Scientist: The target is a putative thioesterase domain-containing protein from Flavobacteriales.

Target sequence: MSKLALKMKNTFSFFVLPSAYISGVRVQSIEDNKCVVRVKHRWINQNPFKSLYWAVQAMAAEMPAGLLLQNKIKKSGHSIAMLLIGSTSKFTKKATGKILFTYDKGQDLDKLINDAVKTKLPQKISINTKGIDEKGDVVSEFSFKWSIKLRFRKKS

Starting minibinder: SKEEERIVKALAKLVAKYFEEFKKADDEEQKEILMPMHFALVALGFVDPRAGLAAAQSLLEKAKDNNSENYRKVKLIAIQGIDDFEDEIAEQ

Predicted structure:
């Protein structure tokens, strides 16, 4: 995706997910099976100790897989609901500067969707994502549990 | 370039035009103008970050006298634009 297209996608975030946009969460790159989200420590998103607030990190950490799942559901042509049903986090280093969160296993989401369509039962996946600072150090680790469910439409 | 200069001037005029329409609009129309106004500002700053910065500062100044919810959103758009455009200028 081009630089301009990414800026426009992030601009849509102001209207559809304003808390993340105002907190400084931005999509840095997005492909079919990989998404990178960045957030830079700023005054607006800091904790009382002048580092990146944990909840802002959580917003940035969940977004890569959430966006890929949303995109893949749209491409599938099926009416599928998606829901984040749980999360855990661990913080290992003070988060300053620019932090990157990556999900690069989009093919696992394809399998999840195919299984939901084939079985017609809810499908769940746990996704792990790490926050990486500018020195390459892990500052945080998140696990997110997603559930998807095929929606049935019936007209009489 | 000459083409970029024309685009910059057109986008700057578009941002200003959206704000003038915004001022005259009722609450519901104002909500609908916010998105194209924001897009125009972002496009302007993409082509010329210094022009985007100037436009964002102008929006903030023009919006300062009104505290309605829609005017607060204009201020937020402007403040976020200032931050983003200053970062882009600094990275040049």
């Amino acid at each position: 995706m081009s630089k301009l297209a990414l800026k426009m996608k992030n601009t849509f975030s102001f209207f559809v997910l304003p808390s993340a946009y105002i907190s400084g969460v931005r999509v840095q790159s997005i492909e079919d099976n990989k998404c990178v989200v960045r957030v830079k420590h700023r005054w607006i998103n800091q904790n009382p100790f002048k580092s990146l607030y944990w909840a802002v990190q959580a917003m940035a950490a969940e977004m890569p897989a959430g966006l890929l799942l949303q995109n893949k559901i749209k491409k599938s042509g099926h009416s599928i609901a998606m829901l984040l049903i749980g999360s855990t986090s661990k913080f290992t280093k003070k988060a300053t500067g620019k932090i990157l969160f990556t999900y690069d296993k989009g093919q696992d989401l394809d399998k999840l969707i195919n299984d939901a369509v084939k079985t017609k039962l809810p499908q769940k996946i746990s996704i792990n994502t790490k926050g990486i600072d500018e020195k390459g150090d892990v500052v945080s680790e998140f696990s997110f549990k997603w559930s998807i469910k095929l929606r049935f439409r019936k007209k009489s | 370039s000459k083409e970029e200069e024309r685009i910059v001037k057109a986008l700057a005029k578009l941002v200003a035009k959206y704000f003038e329409e915004f001022k005259k609009a009722d609450d519901e129309e104002q909500k609908e103008i916010l998105m194209p106004m924001h897009f125009a500002l972002v496009a302007l700053g993409f082509v010329d970050p210094r022009a985007g910065l100037a436009a964002a500062q102008s929006l903030l100044e023009k919006a300062k006298d009104n505290n309605s919810e829609n005017y607060r959103k204009v201020k937020l758009i402007a403040i976020q634009g200032i931050d983003d455009f200053e970062d882009e200028i600094a990275e040049q």

Colleague: All structures and binding effects here are computational predictions, with no experimental measurements behind them.

Scientist: Consider V8I, in the binder's first helix. Does it raise, lower, or preserve predicted binding?

Colleague: The starting design has no reliable placement on the target, so Val8 has no known partners. The swap roughly preserves predicted binding. Isoleucine adds one carbon, the placement stays uncertain, and the start remains the current lead.

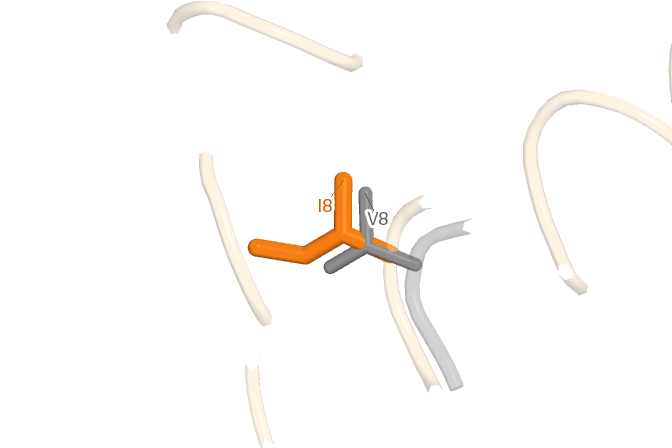
V8I, with no target residue near enough to draw; close-ups show the old side chain in gray, the new in orange and target residues in blue. Here and below, any dashes link polar atoms that lie close in one sampled model; a bond that most other predictions lack is treated as absent in the text.

Scientist: Briefly, what is the expected effect of F46Y, in helix 2?

Colleague: Binder Phe46 likewise has no dependable contacts. The swap is expected to have little effect. Adding a hydroxyl to the ring leaves the pose unsettled, and the lead is unchanged.

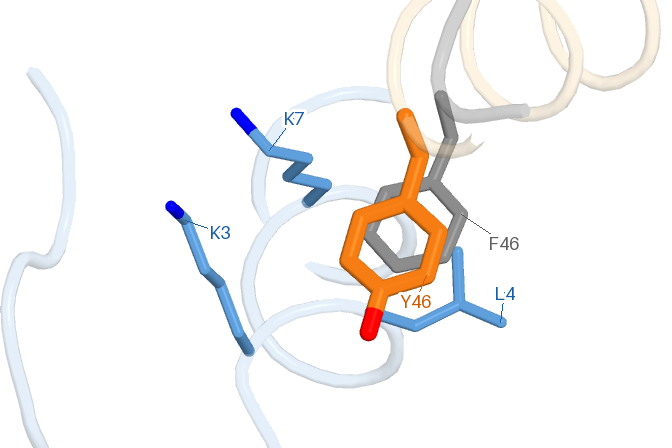
F46Y beside target Lys3, Leu4 and Lys7.

Scientist: What does K73N, in helix 4, do to modelled binding?

Colleague: What binder Lys73 touches is uncertain. The swap weakens modelled binding and is dropped. Asparagine is shorter, uncharged and less suited to helices, but without a trustworthy pose I can't say which matters.

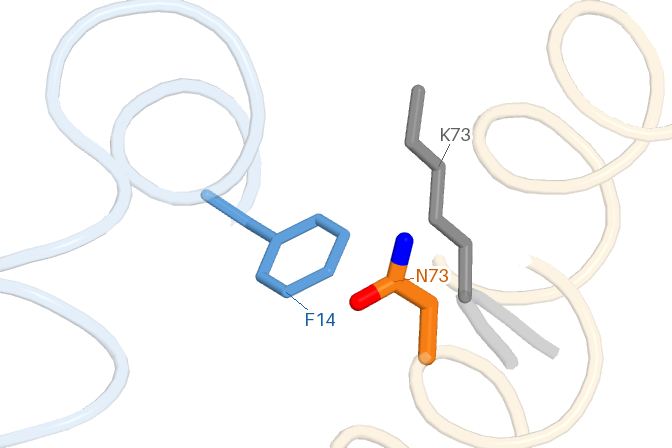
K73N beside target Phe14.

Scientist: Take F46W, back at the helix 2 phenylalanine with unknown partners. Does predicted binding rise, fall or hold?

Colleague: It falls, so Phe46 stays. Tryptophan may be too bulky, given that tyrosine is tolerated, though this mutant offers no reliable contacts to check.

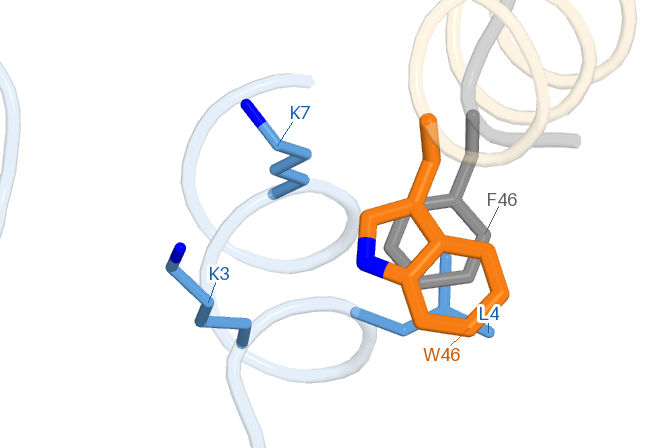
F46W beside target Lys3, Leu4 and Lys7.

Scientist: What should we expect from L76V, in helix 4?

Colleague: Binder Leu76 has no established partners either. The swap is expected to diminish binding, and the start is still the lead. The pose remains unresolved, so I can only suggest that valine's shorter reach or poorer fit in helices is responsible.

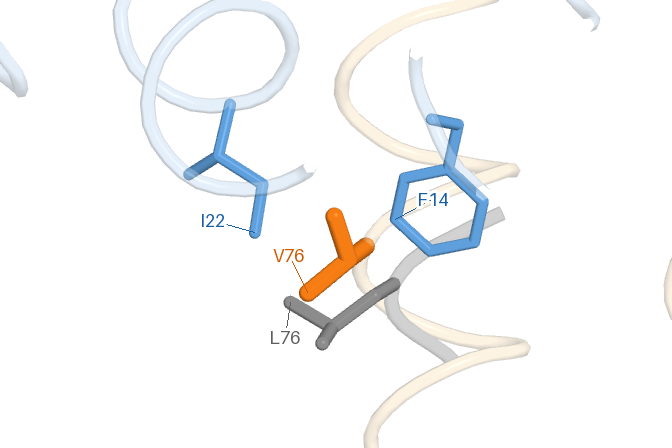
L76V beside target Phe14 and Ile22.

Scientist: What does its neighbor's swap, I77F, do in the predictions?

Colleague: The contacts of binder Ile77 are also undetermined. The swap strengthens predicted binding, and this mutant becomes the current lead. The binder now has a credible pose, with Phe77 against target Thr11, Phe14 and Tyr21. A broad, flat ring probably fills this aromatic patch better than isoleucine can, anchoring the helix.

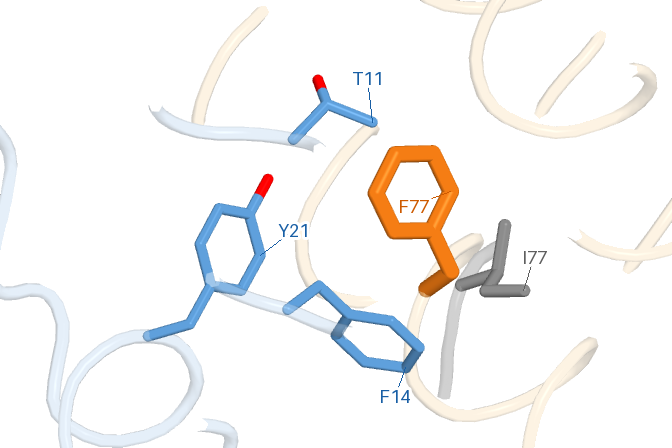
I77F with target Thr11, Phe14 and Tyr21.

Scientist: Consider F39Y, in helix 2, where the lead's Phe39 rests on target Met8 and Thr11. Is modelled binding raised, lowered or preserved?

Colleague: Preserved, more or less. Tyr39 meets the same two residues, so the ring seems to do the work while the hydroxyl adds little. The lead keeps Phe39.

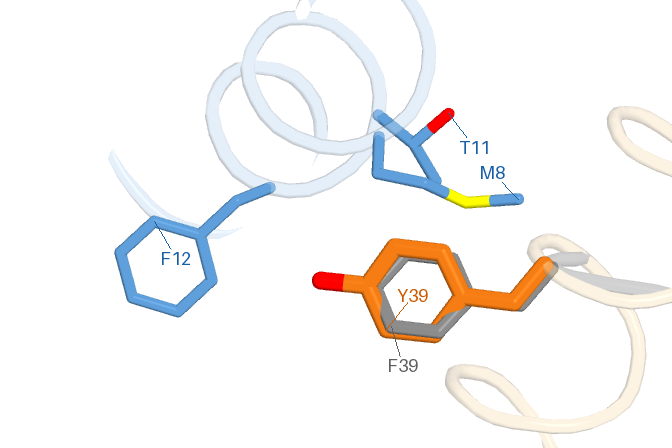
F39Y with target Met8, Thr11 and Phe12.

Scientist: In this lead, binder Phe46 lies against target Lys3, Leu4 and Lys7. What is the expected effect of F46H?

Colleague: It is expected to enhance binding, and His46 joins Phe77 in the lead. Histidine still leans on Lys3 and Leu4 and makes a hydrogen bond to Lys7. A compact polar ring plausibly suits this lysine-rich spot. The larger tyrosine and tryptophan bring no gain, although both come in a design without a settled pose.

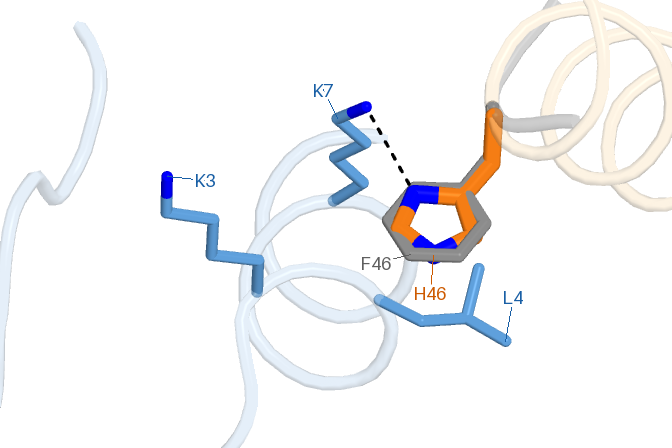
F46H with target Lys3, Leu4 and Lys7.

Scientist: Binder His38, in helix 2, touches target Phe14 and Phe15. What does H38F do to computed binding?

Colleague: It weakens computed binding sharply, so the lead keeps His38. The mutant no longer has a reliable pose. Phenylalanine ought to suit two aromatic neighbors, and the contacts don't explain the loss.

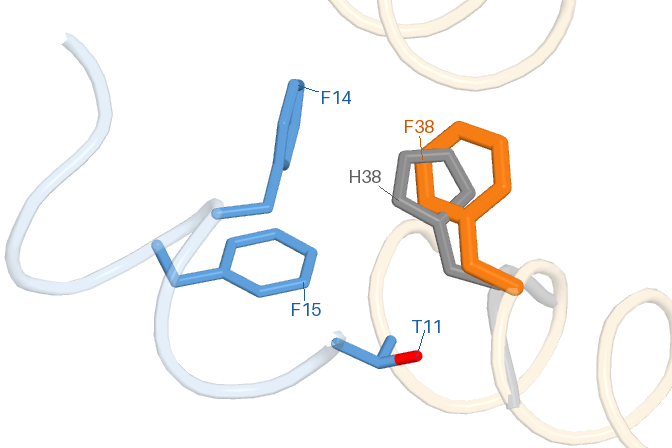
H38F, laid onto the earlier design's pose, with target Thr11, Phe14 and Phe15.

Scientist: Take F39S, replacing the ring that sits on target Met8 and Thr11. Does it raise, lower, or preserve predicted binding?

Colleague: It lowers it greatly and is discarded. The binder's placement becomes uncertain. Serine is small and polar, and likely leaves bare the nonpolar surface that phenylalanine or tyrosine covers.

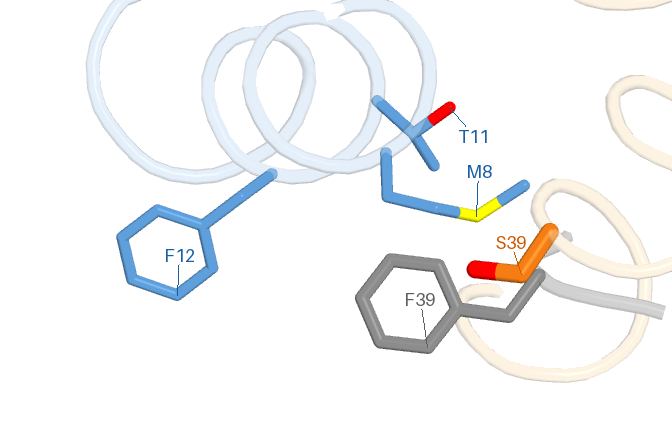
F39S with target Met8, Thr11 and Phe12.

Scientist: And the expected effect of F39K, at that same contact with target Met8 and Thr11?

Colleague: It is expected to diminish binding severely, so Phe39 stays. Again no dependable pose emerges. Lysine has length, but it is flexible and charged, and burying a charge is costly. Together, the swaps here suggest a need for a broad, uncharged side chain such as an aromatic ring.

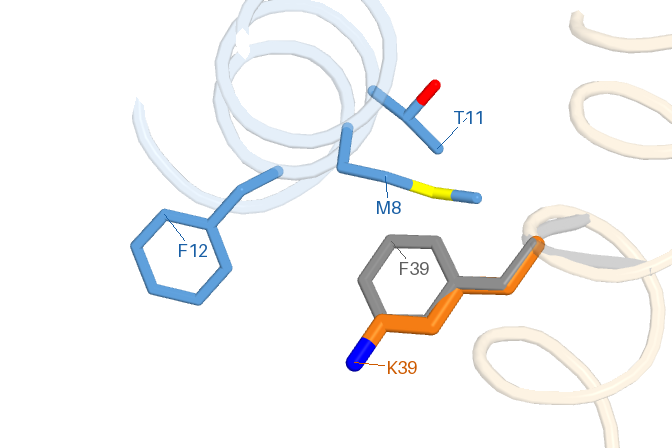
F39K, laid onto the earlier design's pose, with target Met8, Thr11 and Phe12.

Scientist: In helix 4, binder Gln80 presses on target Tyr21 and hydrogen-bonds to target Arg26. What does Q80A do to modelled binding?

Colleague: It strengthens modelled binding, and the lead now carries Phe77, His46 and Ala80. Alanine keeps the Tyr21 contact but gives up the hydrogen bond, and binder Val42 loses touch with target Met8 and Thr11. Those losses don't account for a gain. Perhaps a small, helix-favoring residue lets the binder settle more comfortably against Tyr21.

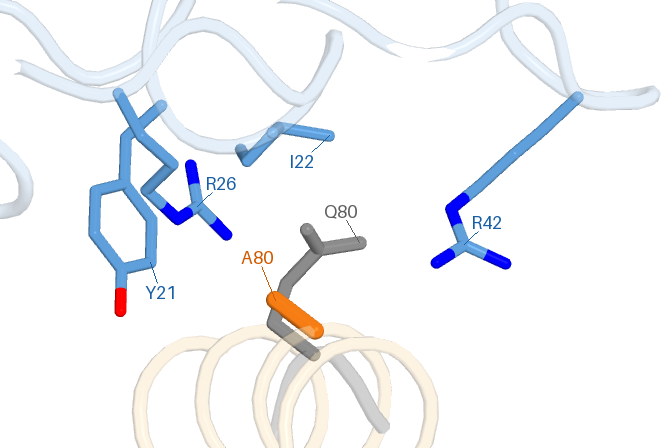
Q80A with target Tyr21, Ile22, Arg26 and Arg42.

Scientist: Consider D83L, further along helix 4, where Asp83 lies against target Arg42 and forms a salt bridge with it. Does predicted binding go up, go down or hold?

Colleague: It goes down steeply, and the lead retains Asp83. Leucine still touches Arg42 but cannot pair with its charge. The aromatic contacts shift too: binder His38 leaves target Phe15 for Thr11 and Tyr21, hydrogen-bonding to the latter, while binder Phe77 loses Thr11 and Tyr21. I infer that the salt bridge helps hold the whole binder in register.

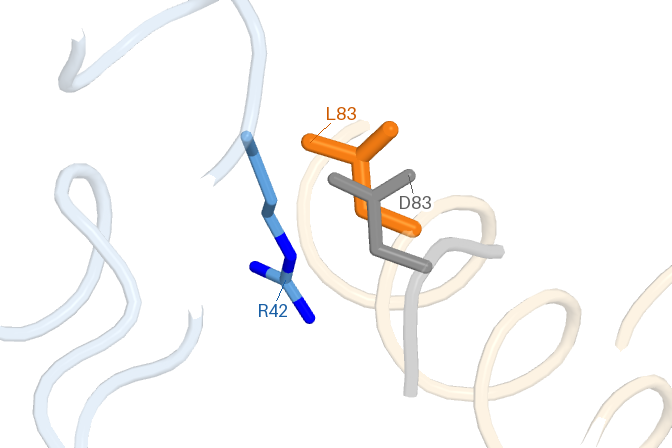
D83L with target Arg42.

Scientist: With His46 and Ala80 in place, binder Phe39 still contacts target Met8 and Thr11. What is the expected effect of F39Y now?

Colleague: It is expected to make no real difference. Tyr39 keeps both partners, as before, so either ring appears to serve. The lead stays as it is.

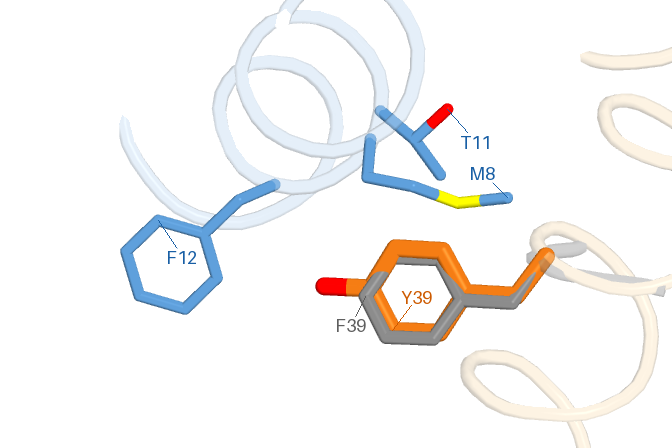
F39Y in the Ala80 design, with target Met8, Thr11 and Phe12.

Scientist: Binder His38 still sits against target Phe14 and Phe15. What does H38F do to predicted binding in the current lead?

Colleague: It strengthens predicted binding greatly, and this mutant takes the lead. Phe38 keeps both partners, and its nonpolar ring probably matches them better than histidine does. Yet the same swap is strongly unfavorable earlier, and the two backgrounds differ only by Q80A. Removing the glutamine may give room for a fit that accepts phenylalanine, though the contacts don't show how.

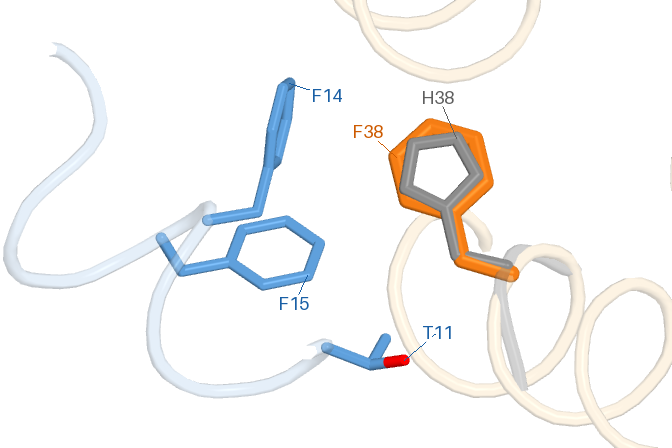
H38F in the Ala80 design, with target Thr11, Phe14 and Phe15.

Scientist: Which design comes out best overall?

Colleague: That one, carrying I77F, F46H, Q80A and H38F. It is predicted to bind far better than the start, with a confidently modelled interface.

Final sequence: SKEEERIVKALAKLVAKYFEEFKKADDEEQKEILMPMFFALVALGHVDPRAGLAAAQSLLEKAKDNNSENYRKVKLFAIAGIDDFEDEIAEQ

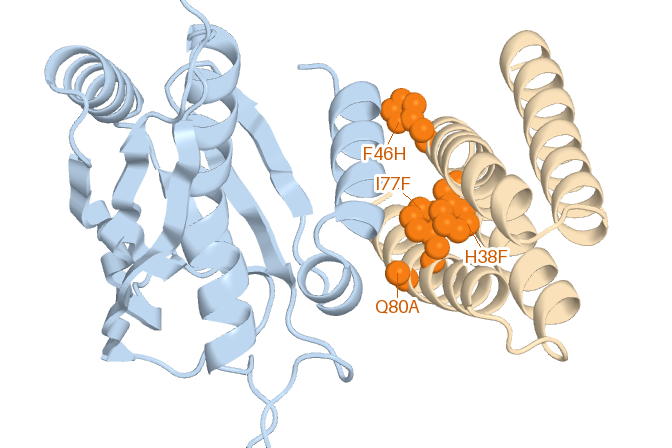
The final complex, with the target pale blue, the binder pale orange and side chains that differ from the start as orange spheres.

Scientist: So what does this target want from a binder?

Colleague: The predictions favor a nonpolar center built from binder helices 2 and 4. Aromatic rings carry it: Phe77 on target Thr11, Phe14 and Tyr21; Phe38 on target Phe14 and Phe15; and phenylalanine or tyrosine at 39 on target Met8 and Thr11. Binder Leu34 and Met35 add cover on target Phe15, while binder Lys73 and Leu76 flank target Phe14. Position 80, against target Tyr21, does better small, and Phe38 is favored only alongside Ala80.

Around that center, the predictions favor polar partners for the target's positive charges. Binder His46 hydrogen-bonds to target Lys7, and binder Asp83 pairs with target Arg42. Further salt bridges, not probed by any swap, join binder Asp84 to target Arg26, Asp87 to target Lys40 and Arg42, and Glu88 to target Lys7.

They disfavor serine or lysine at binder position 39 and trading the acid at 83 for leucine. More tentatively, since the evidence comes from uncertain poses, they argue against tryptophan at 46, asparagine at 73 and valine at 76.